Designing a minibinder against a lactoylglutathione lyase family enzyme

The target was a catechol 2,3-dioxygenase-like lactoylglutathione lyase family enzyme from Hyphomicrobiales.

Target sequence: MADDGRISRRRSVFARNVVHTGYLVGDIERSLRFYEKFGFGIHIRMPMGDAEQNKIGEVVFLALPGDGPRLELQQLFARPVPDAGNARGHIGITIDDMDIALAALVREGITPETPPFRPVKDGATICFFRDPDGHLVELLAGLEL

Starting binder sequence: MTPEEQFQALLARFYSLLDAYHDSDGKDAALLKQMIKAQVKKMSDHAEEYPQFVDKVEMYEIYFG

Modelled complex:
């Protein structure tokens, strides 16, 4: 790519992809019921520790249909997980149509935390949701990366 | 007014400013963006007094904090 004095997209010589981001959750089955409504499917599910001798938790990697990063959920059976709030960051999910997405989610009993709005002039329309552990989920329509 | 009613009034003004921002250009847009940041600061101050609003206000602080 040419660099003519403005910031342009650059390629790393050693890094390839962000492959996942991860959350601790209190109950993986509860989280799966939530994230499946956003279209996530299970990519990989595995025990933590020795499944036959000392299973200490579970890890699941969730995927949307695209080639984007996975969402990793971890449950440690012996440890309660406090409500995450916004201090733990959030995930952003690109969607094609906000009205269609909201209708589908509301039909599944998921209500947004905010009405849809555009924080950046001529930018994406966004809408926030909160998962069962308090993790923030952002839907973005019209995002151009 | 109750703390909830006060918060809804703060939100209503936030969205009114945001609508004006989207209809503006140039110098007006820059001023309106500063007014939106100031409005979000008022919402943050409200959440300092009434912590039940902290999680909601943080959603707006992501973009305007």
């Amino acid at each position: 790519m040419a660099d003519d004095g403005r910031i342009s997209r650059r390629r790393s010589v050693f890094a390839r992809n962000v492959v996942h981001t991860g959350y601790l959750v209190g109950d993986i089955e509860r989280s799966l019921r939530f994230y499946e409504k956003f279209g996530f499917g299970i990519h990989i599910r595995m025990p933590m520790g020795d499944a036959e001798q000392n299973k200490i938790g579970e890890v699941v990697f969730l995927a949307l249909p695209g080639d984007g990063p996975r969402l990793e959920l971890q449950q440690l059976f012996a440890r309660p997980v406090p409500d995450a709030g916004n201090a733990r960051g959030h995930i952003g999910i690109t969607i094609d149509d906000m009205d269609i997405a909201l209708a589908a989610l509301v039909r599944e009993g998921i209500t947004p935390e905010t009405p849809p709005f555009r924080p950046v002039k001529d930018g994406a329309t966004i809408c926030f949701f909160r998962d069962p552990d308090g993790h923030l989920v952002e839907l973005l329509a019209g995002l151009e990366l | 007014m109750t703390p909830e009613e006060q918060f809804q009034a703060l939100l209503a003004r936030f969205y009114s400013l945001l609508d004006a921002y989207h209809d503006s250009d140039g110098k007006d847009a820059a001023l309106l963006k500063q007014m939106i940041k100031a409005q979000v600061k008022k919402m943050s101050d409200h959440a300092e007094e009434y912590p039940q609003f902290v999680d909601k206000v943080e959603m707006y602080e992501i973009y305007f904090g």

All structures and effects on binding described here were computed, not measured in an experiment.

The first mutant, M59→A + Y63→H, changed the binder's third helix. M59 had rested against target residues E113, T114, F128, R130 and L136, while Y63 had touched the target's P119, I126 and F128 and hydrogen-bonded to E138. This mutant was predicted to be a weaker binder than the starting design, which was kept. It could not be placed reliably on the target, perhaps because both smaller side chains offered less hydrophobic surface.

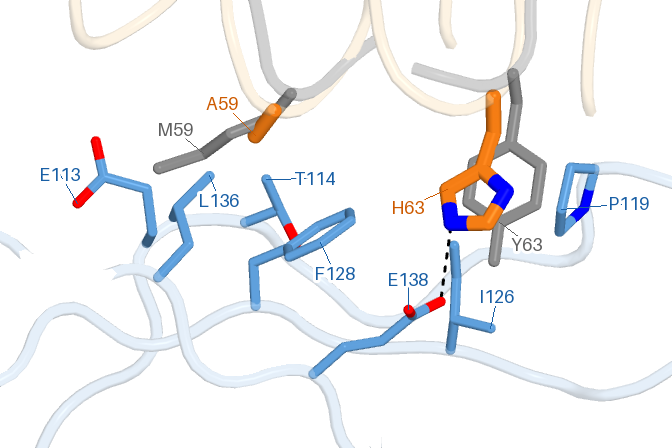
M59→A + Y63→H near target T114, F128 and E138, with old side chains gray, new ones orange and target residues blue. Throughout, dashed lines are the polar contacts of just the one model drawn; some don't hold up in repeat predictions, and the text doesn't count them.

L18→V + Y60→A involved the first and third helices. Both old residues had leaned on target F117, and Y60 also on target T114. The predicted effect was to reduce binding. The new contacts were uncertain, but shorter side chains may have left the F117 ring poorly covered.

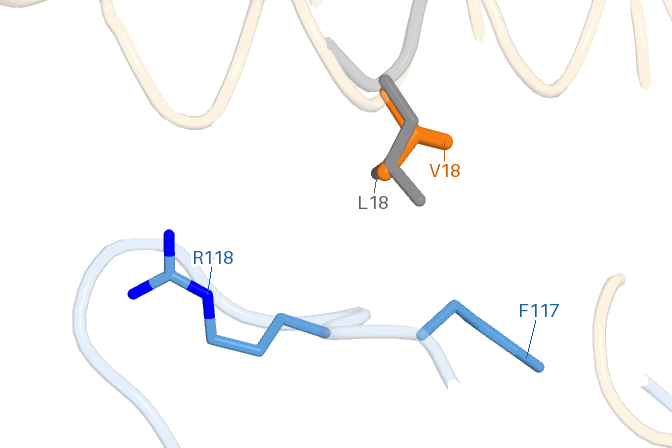
L18→V beside target F117 and R118, with the mutant laid onto the earlier design's pose.

D55→S + E58→K replaced two third-helix acids that had hydrogen-bonded to target N86, D55 through its backbone. Computed binding strength seemed about level with the starting design, which stayed in place. S55 formed hydrogen bonds with target R130 and the backbone of G85, while K58 sat near the target's positively charged R88. Repulsion may have offset the new bonds.

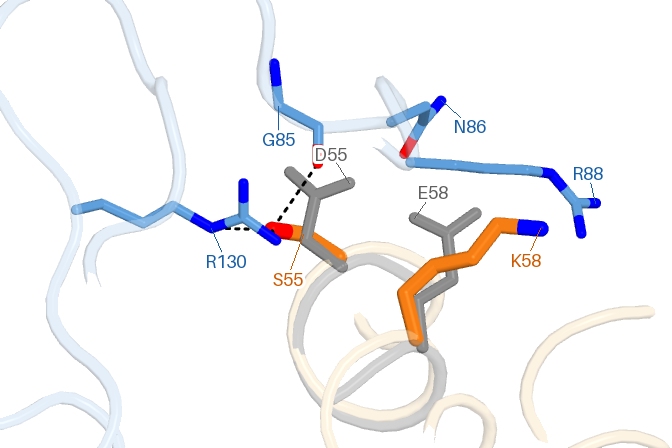
D55→S + E58→K with target G85, N86, R88 and R130.

M59→N + Y63→M returned to the pair that had shared F128, on a target strand. The models made this a weaker binder than the starting design. No dependable binding position emerged. Polar asparagine may have suited that patch poorly, and methionine lacked the hydroxyl to bond with target E138.

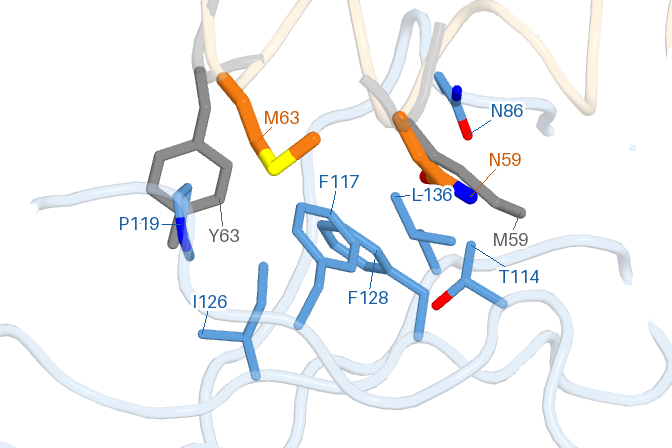
M59→N + Y63→M laid onto the earlier design's pose, near target T114, I126 and F128.

In H22→W + K56→R, the first-helix histidine had nestled against target R118, bonding to its backbone and to K121. The third-helix lysine had bonded to the backbone of target E113. Together the replacements reduced predicted binding. Tryptophan may have been too bulky, though there was no trustworthy structure to show it.

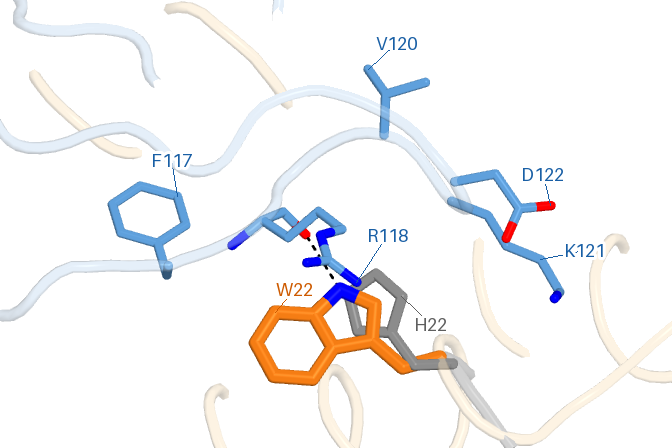
H22→W near target F117, R118 and K121.

D55→Y + M59→P replaced the aspartate bonded to target N86 and the methionine lying across target T114, F128 and their neighbors. Predicted binding strength was higher than for the starting design, making this the best design so far. Y55 reached the target's D83 and G85, hydrogen-bonding to D83 and, through its backbone, to R130. P59 retained contact with T114 and F128. Binder E58 gained contact with target L136, while K56 lost its bond to target E113. Tyrosine's reach, proline's compact ring or both may have helped.

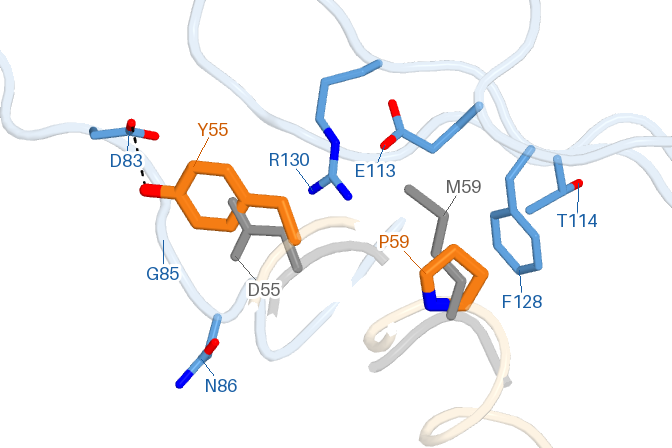
D55→Y + M59→P with target D83, G85, T114, F128 and R130.

Next came Y15→F + P59→W + I62→K. On the target, first-helix Y15 had touched P115 and F117, P59 had touched T114 and F128, and third-helix I62 had touched H90 and F128. This was predicted to be a far weaker binder than the best design so far. Its placement was unresolved, but crowding a large ring and a charge around F128 was a plausible cause.

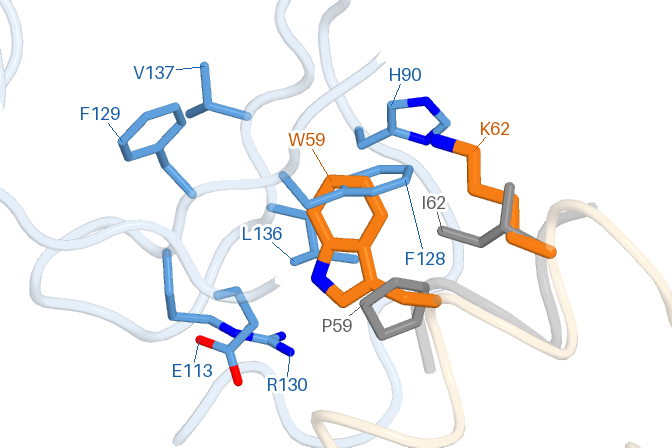
P59→W + I62→K laid onto the earlier design's pose, near target H90, F128 and R130.

Y55→D + Y63→H exchanged the tyrosines bonded to target D83 and E138, respectively. The computed effect was a sharp reduction in binding. The models gave no reliable arrangement. Aspartate probably gave up the reach to D83, and histidine may have filled the space beside target I126 and F128 poorly.

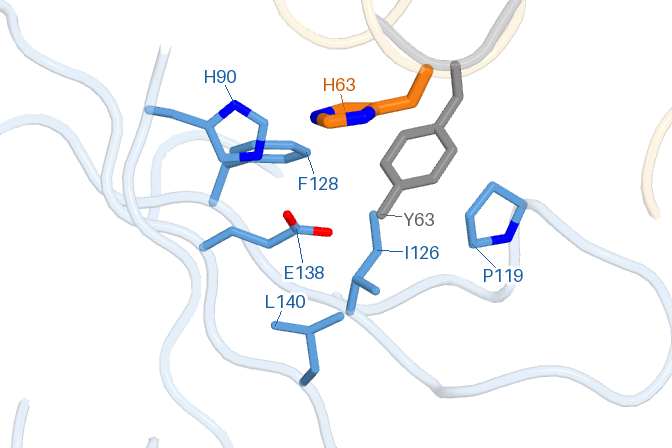
Y63→H laid onto the earlier design's pose, among target P119, I126, F128 and E138.

P59→K + Y60→F altered neighbors that had shared target T114, with P59 also meeting F128 and Y60 meeting F117. Modelled binding strength was far lower than for the best design so far. New contacts could not be assigned. A long, charged side chain beside F128 seemed a likely problem, although the lost hydroxyl could also have mattered.

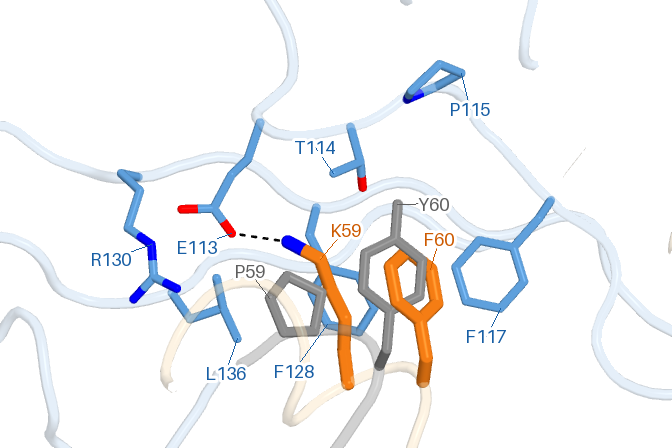
P59→K + Y60→F with target T114, F117 and F128.

H22→N + E58→T replaced the histidine at target R118 and K121, and a glutamate that by then touched the target's N86 and L136, bonded to A87's backbone and formed a salt bridge with R130. The mutant was a stronger binder in the predictions and became the best design so far. N22 preserved the histidine's contacts. T58 gave up the salt bridge and settled against target N86 and R88, and binder I62 also reached R88. Smaller side chains may have allowed a closer fit to these loops.

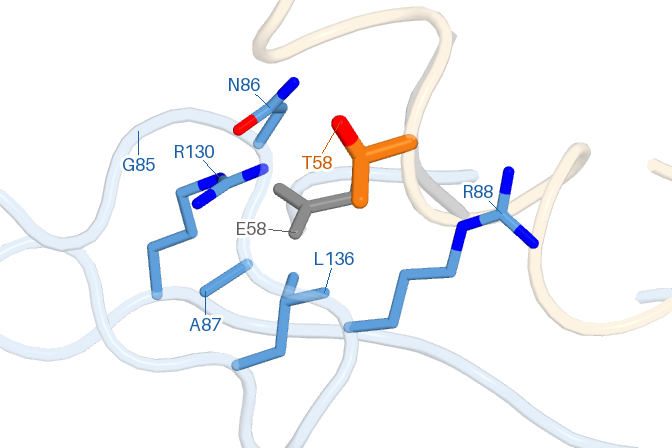
E58→T near target N86, A87, R88 and R130.

P59→Q + F64→M changed the proline at target T114 and F128 and the third-helix phenylalanine resting on target P119. Its effect was to cut predicted binding steeply. No convincing complex emerged, perhaps because flexible chains could not reproduce the fit of two rings.

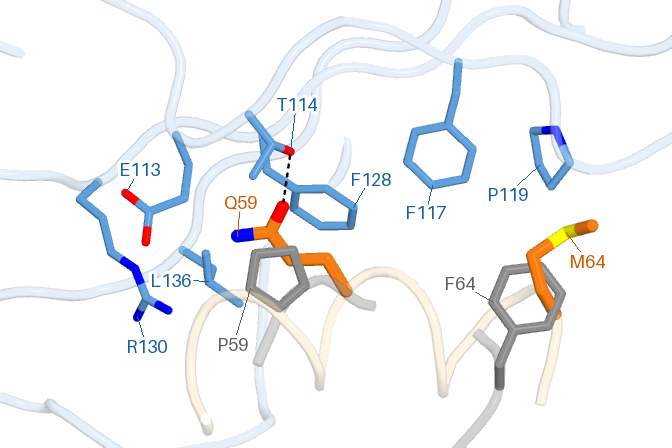
P59→Q + F64→M with target T114, P119 and F128.

In E61→M + Y63→L, the third-helix glutamate had formed a salt bridge with target R88, and the tyrosine had bonded to target E138. Computed binding strength seemed lower than for the best design so far. M61 still touched R88, L63 met the target's F117, P119, I126 and F128, and binder Y21 gained target V120. Hydrophobic contact apparently did not make up for the lost polar interactions.

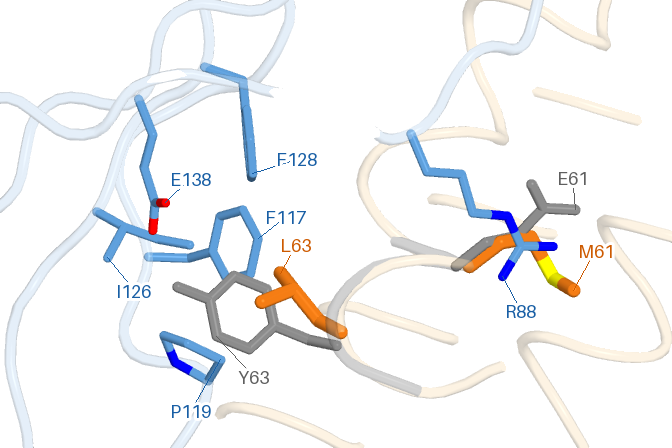
E61→M + Y63→L with target R88, I126, F128 and E138.

Y55→D + T58→E + I62→V restored two starting residues and trimmed a third. On the target, Y55 had contacted D83, G85 and R130; T58, N86 and R88; and I62, R88, H90 and F128. The combination reduced predicted binding. E58 regained its R130 salt bridge and D55 stayed against R130, but neither E58 nor V62 touched R88. A looser hold on that loop may have outweighed new contacts from binder Y21 and Y63 to target V120.

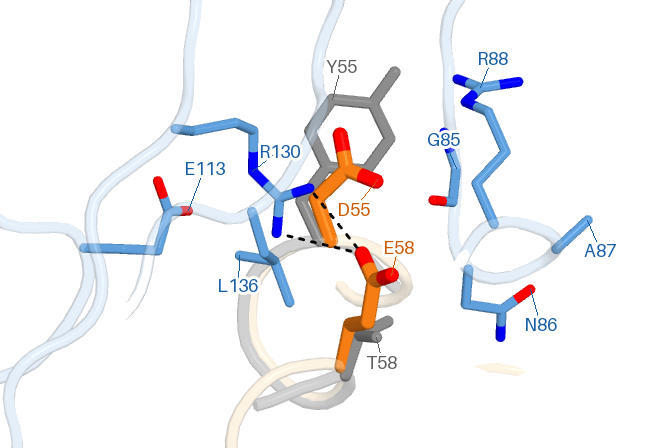
Y55→D + T58→E near target G85, N86, R88 and R130.

K56→N + P59→Q replaced a lysine that only grazed target E113 and the proline against target T114 and F128. This mutant was modelled as a far weaker binder than the best design so far. Its contacts remained unclear, but the lysine's small role made the proline replacement the likelier cause.

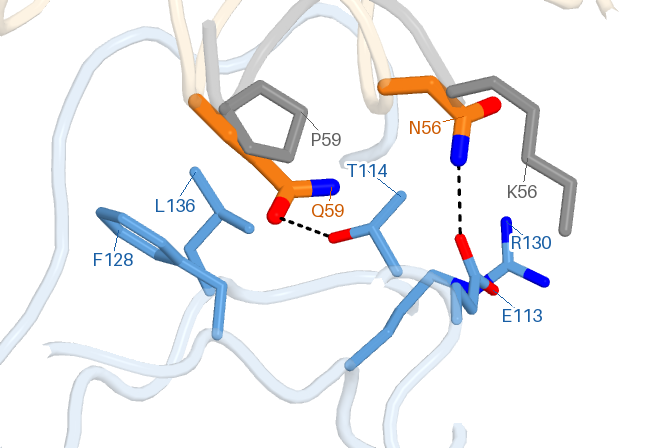
K56→N + P59→Q with target E113, T114 and F128.

L31→R + E49→D + V54→A changed two second-helix residues with no lasting target contact and a third-helix valine against target N86. Predicted binding strength was higher than for the best design so far, and all three were carried forward. R31 and D49 stayed off the interface, A54 only brushed N86, and binder Y21 gained target V120. These contacts did not clearly explain the gain.

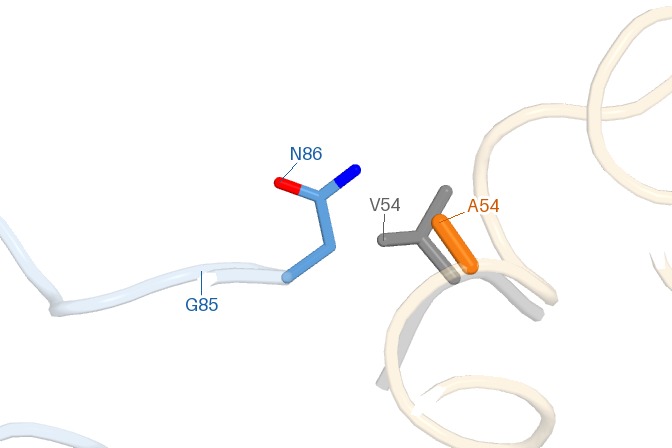
V54→A beside target G85 and N86.

A12→S + Y55→S replaced a first-helix alanine outside the interface and the tyrosine against target D83, G85 and R130. The computed effect was to improve binding, and both replacements were kept. S12 made no consistent contact, and S55 retained only the backbone hydrogen bond to R130. The contacts left the improvement unexplained, but suggested that the tyrosine ring was dispensable.

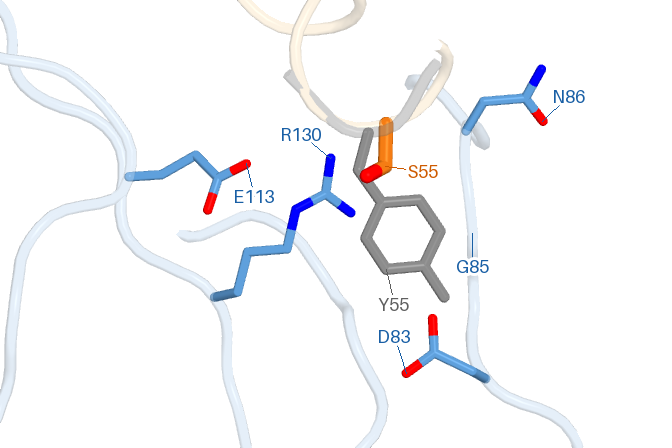
Y55→S near target D83, G85 and R130.

That mutant was the best design overall, with a confidently modelled interface and far stronger predicted binding than the start. It carried A12→S + H22→N + L31→R + E49→D + V54→A + D55→S + E58→T + M59→P.

Final binder sequence: MTPEEQFQALLSRFYSLLDAYNDSDGKDAARLKQMIKAQVKKMSDHAEDYPQFASKVTPYEIYFG

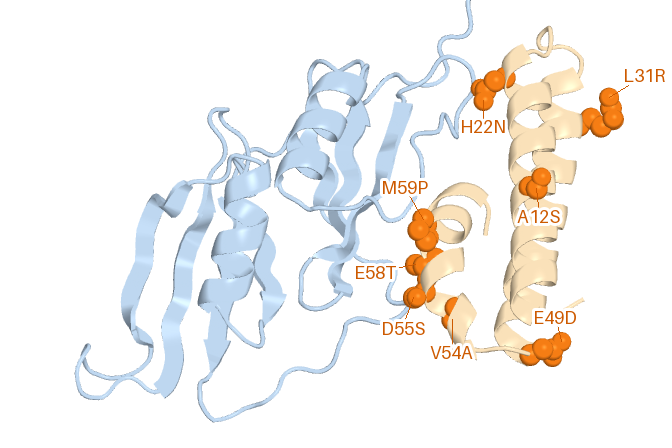
The final complex, with the target pale blue, the binder pale orange and side chains that differ from the start as orange spheres.

Because replacements always came in groups, the preferences of single positions remained inferences. The predictions favored a hydrophobic core, with binder Y15, L18 and Y60 around target F117, binder P59, I62 and Y63 around target F128, and binder F64 on target P119. Position 59 did best with compact proline, and position 63 with tyrosine, which combined a ring with a hydrogen bond to target E138.

Around that core, they favored asparagine at 22 for the target's R118 and K121, with binder Y21 alongside; small residues at 54 and 55 near target N86 and R130; and threonine at 58 and glutamate at 61 for target R88. The changes to avoid, on these predictions, were bulky aromatic, charged or polar side chains at 59, tryptophan at 22, loss of the tyrosine at 63, and trimming the side chains that covered the target's two phenylalanines, apart from the move to proline.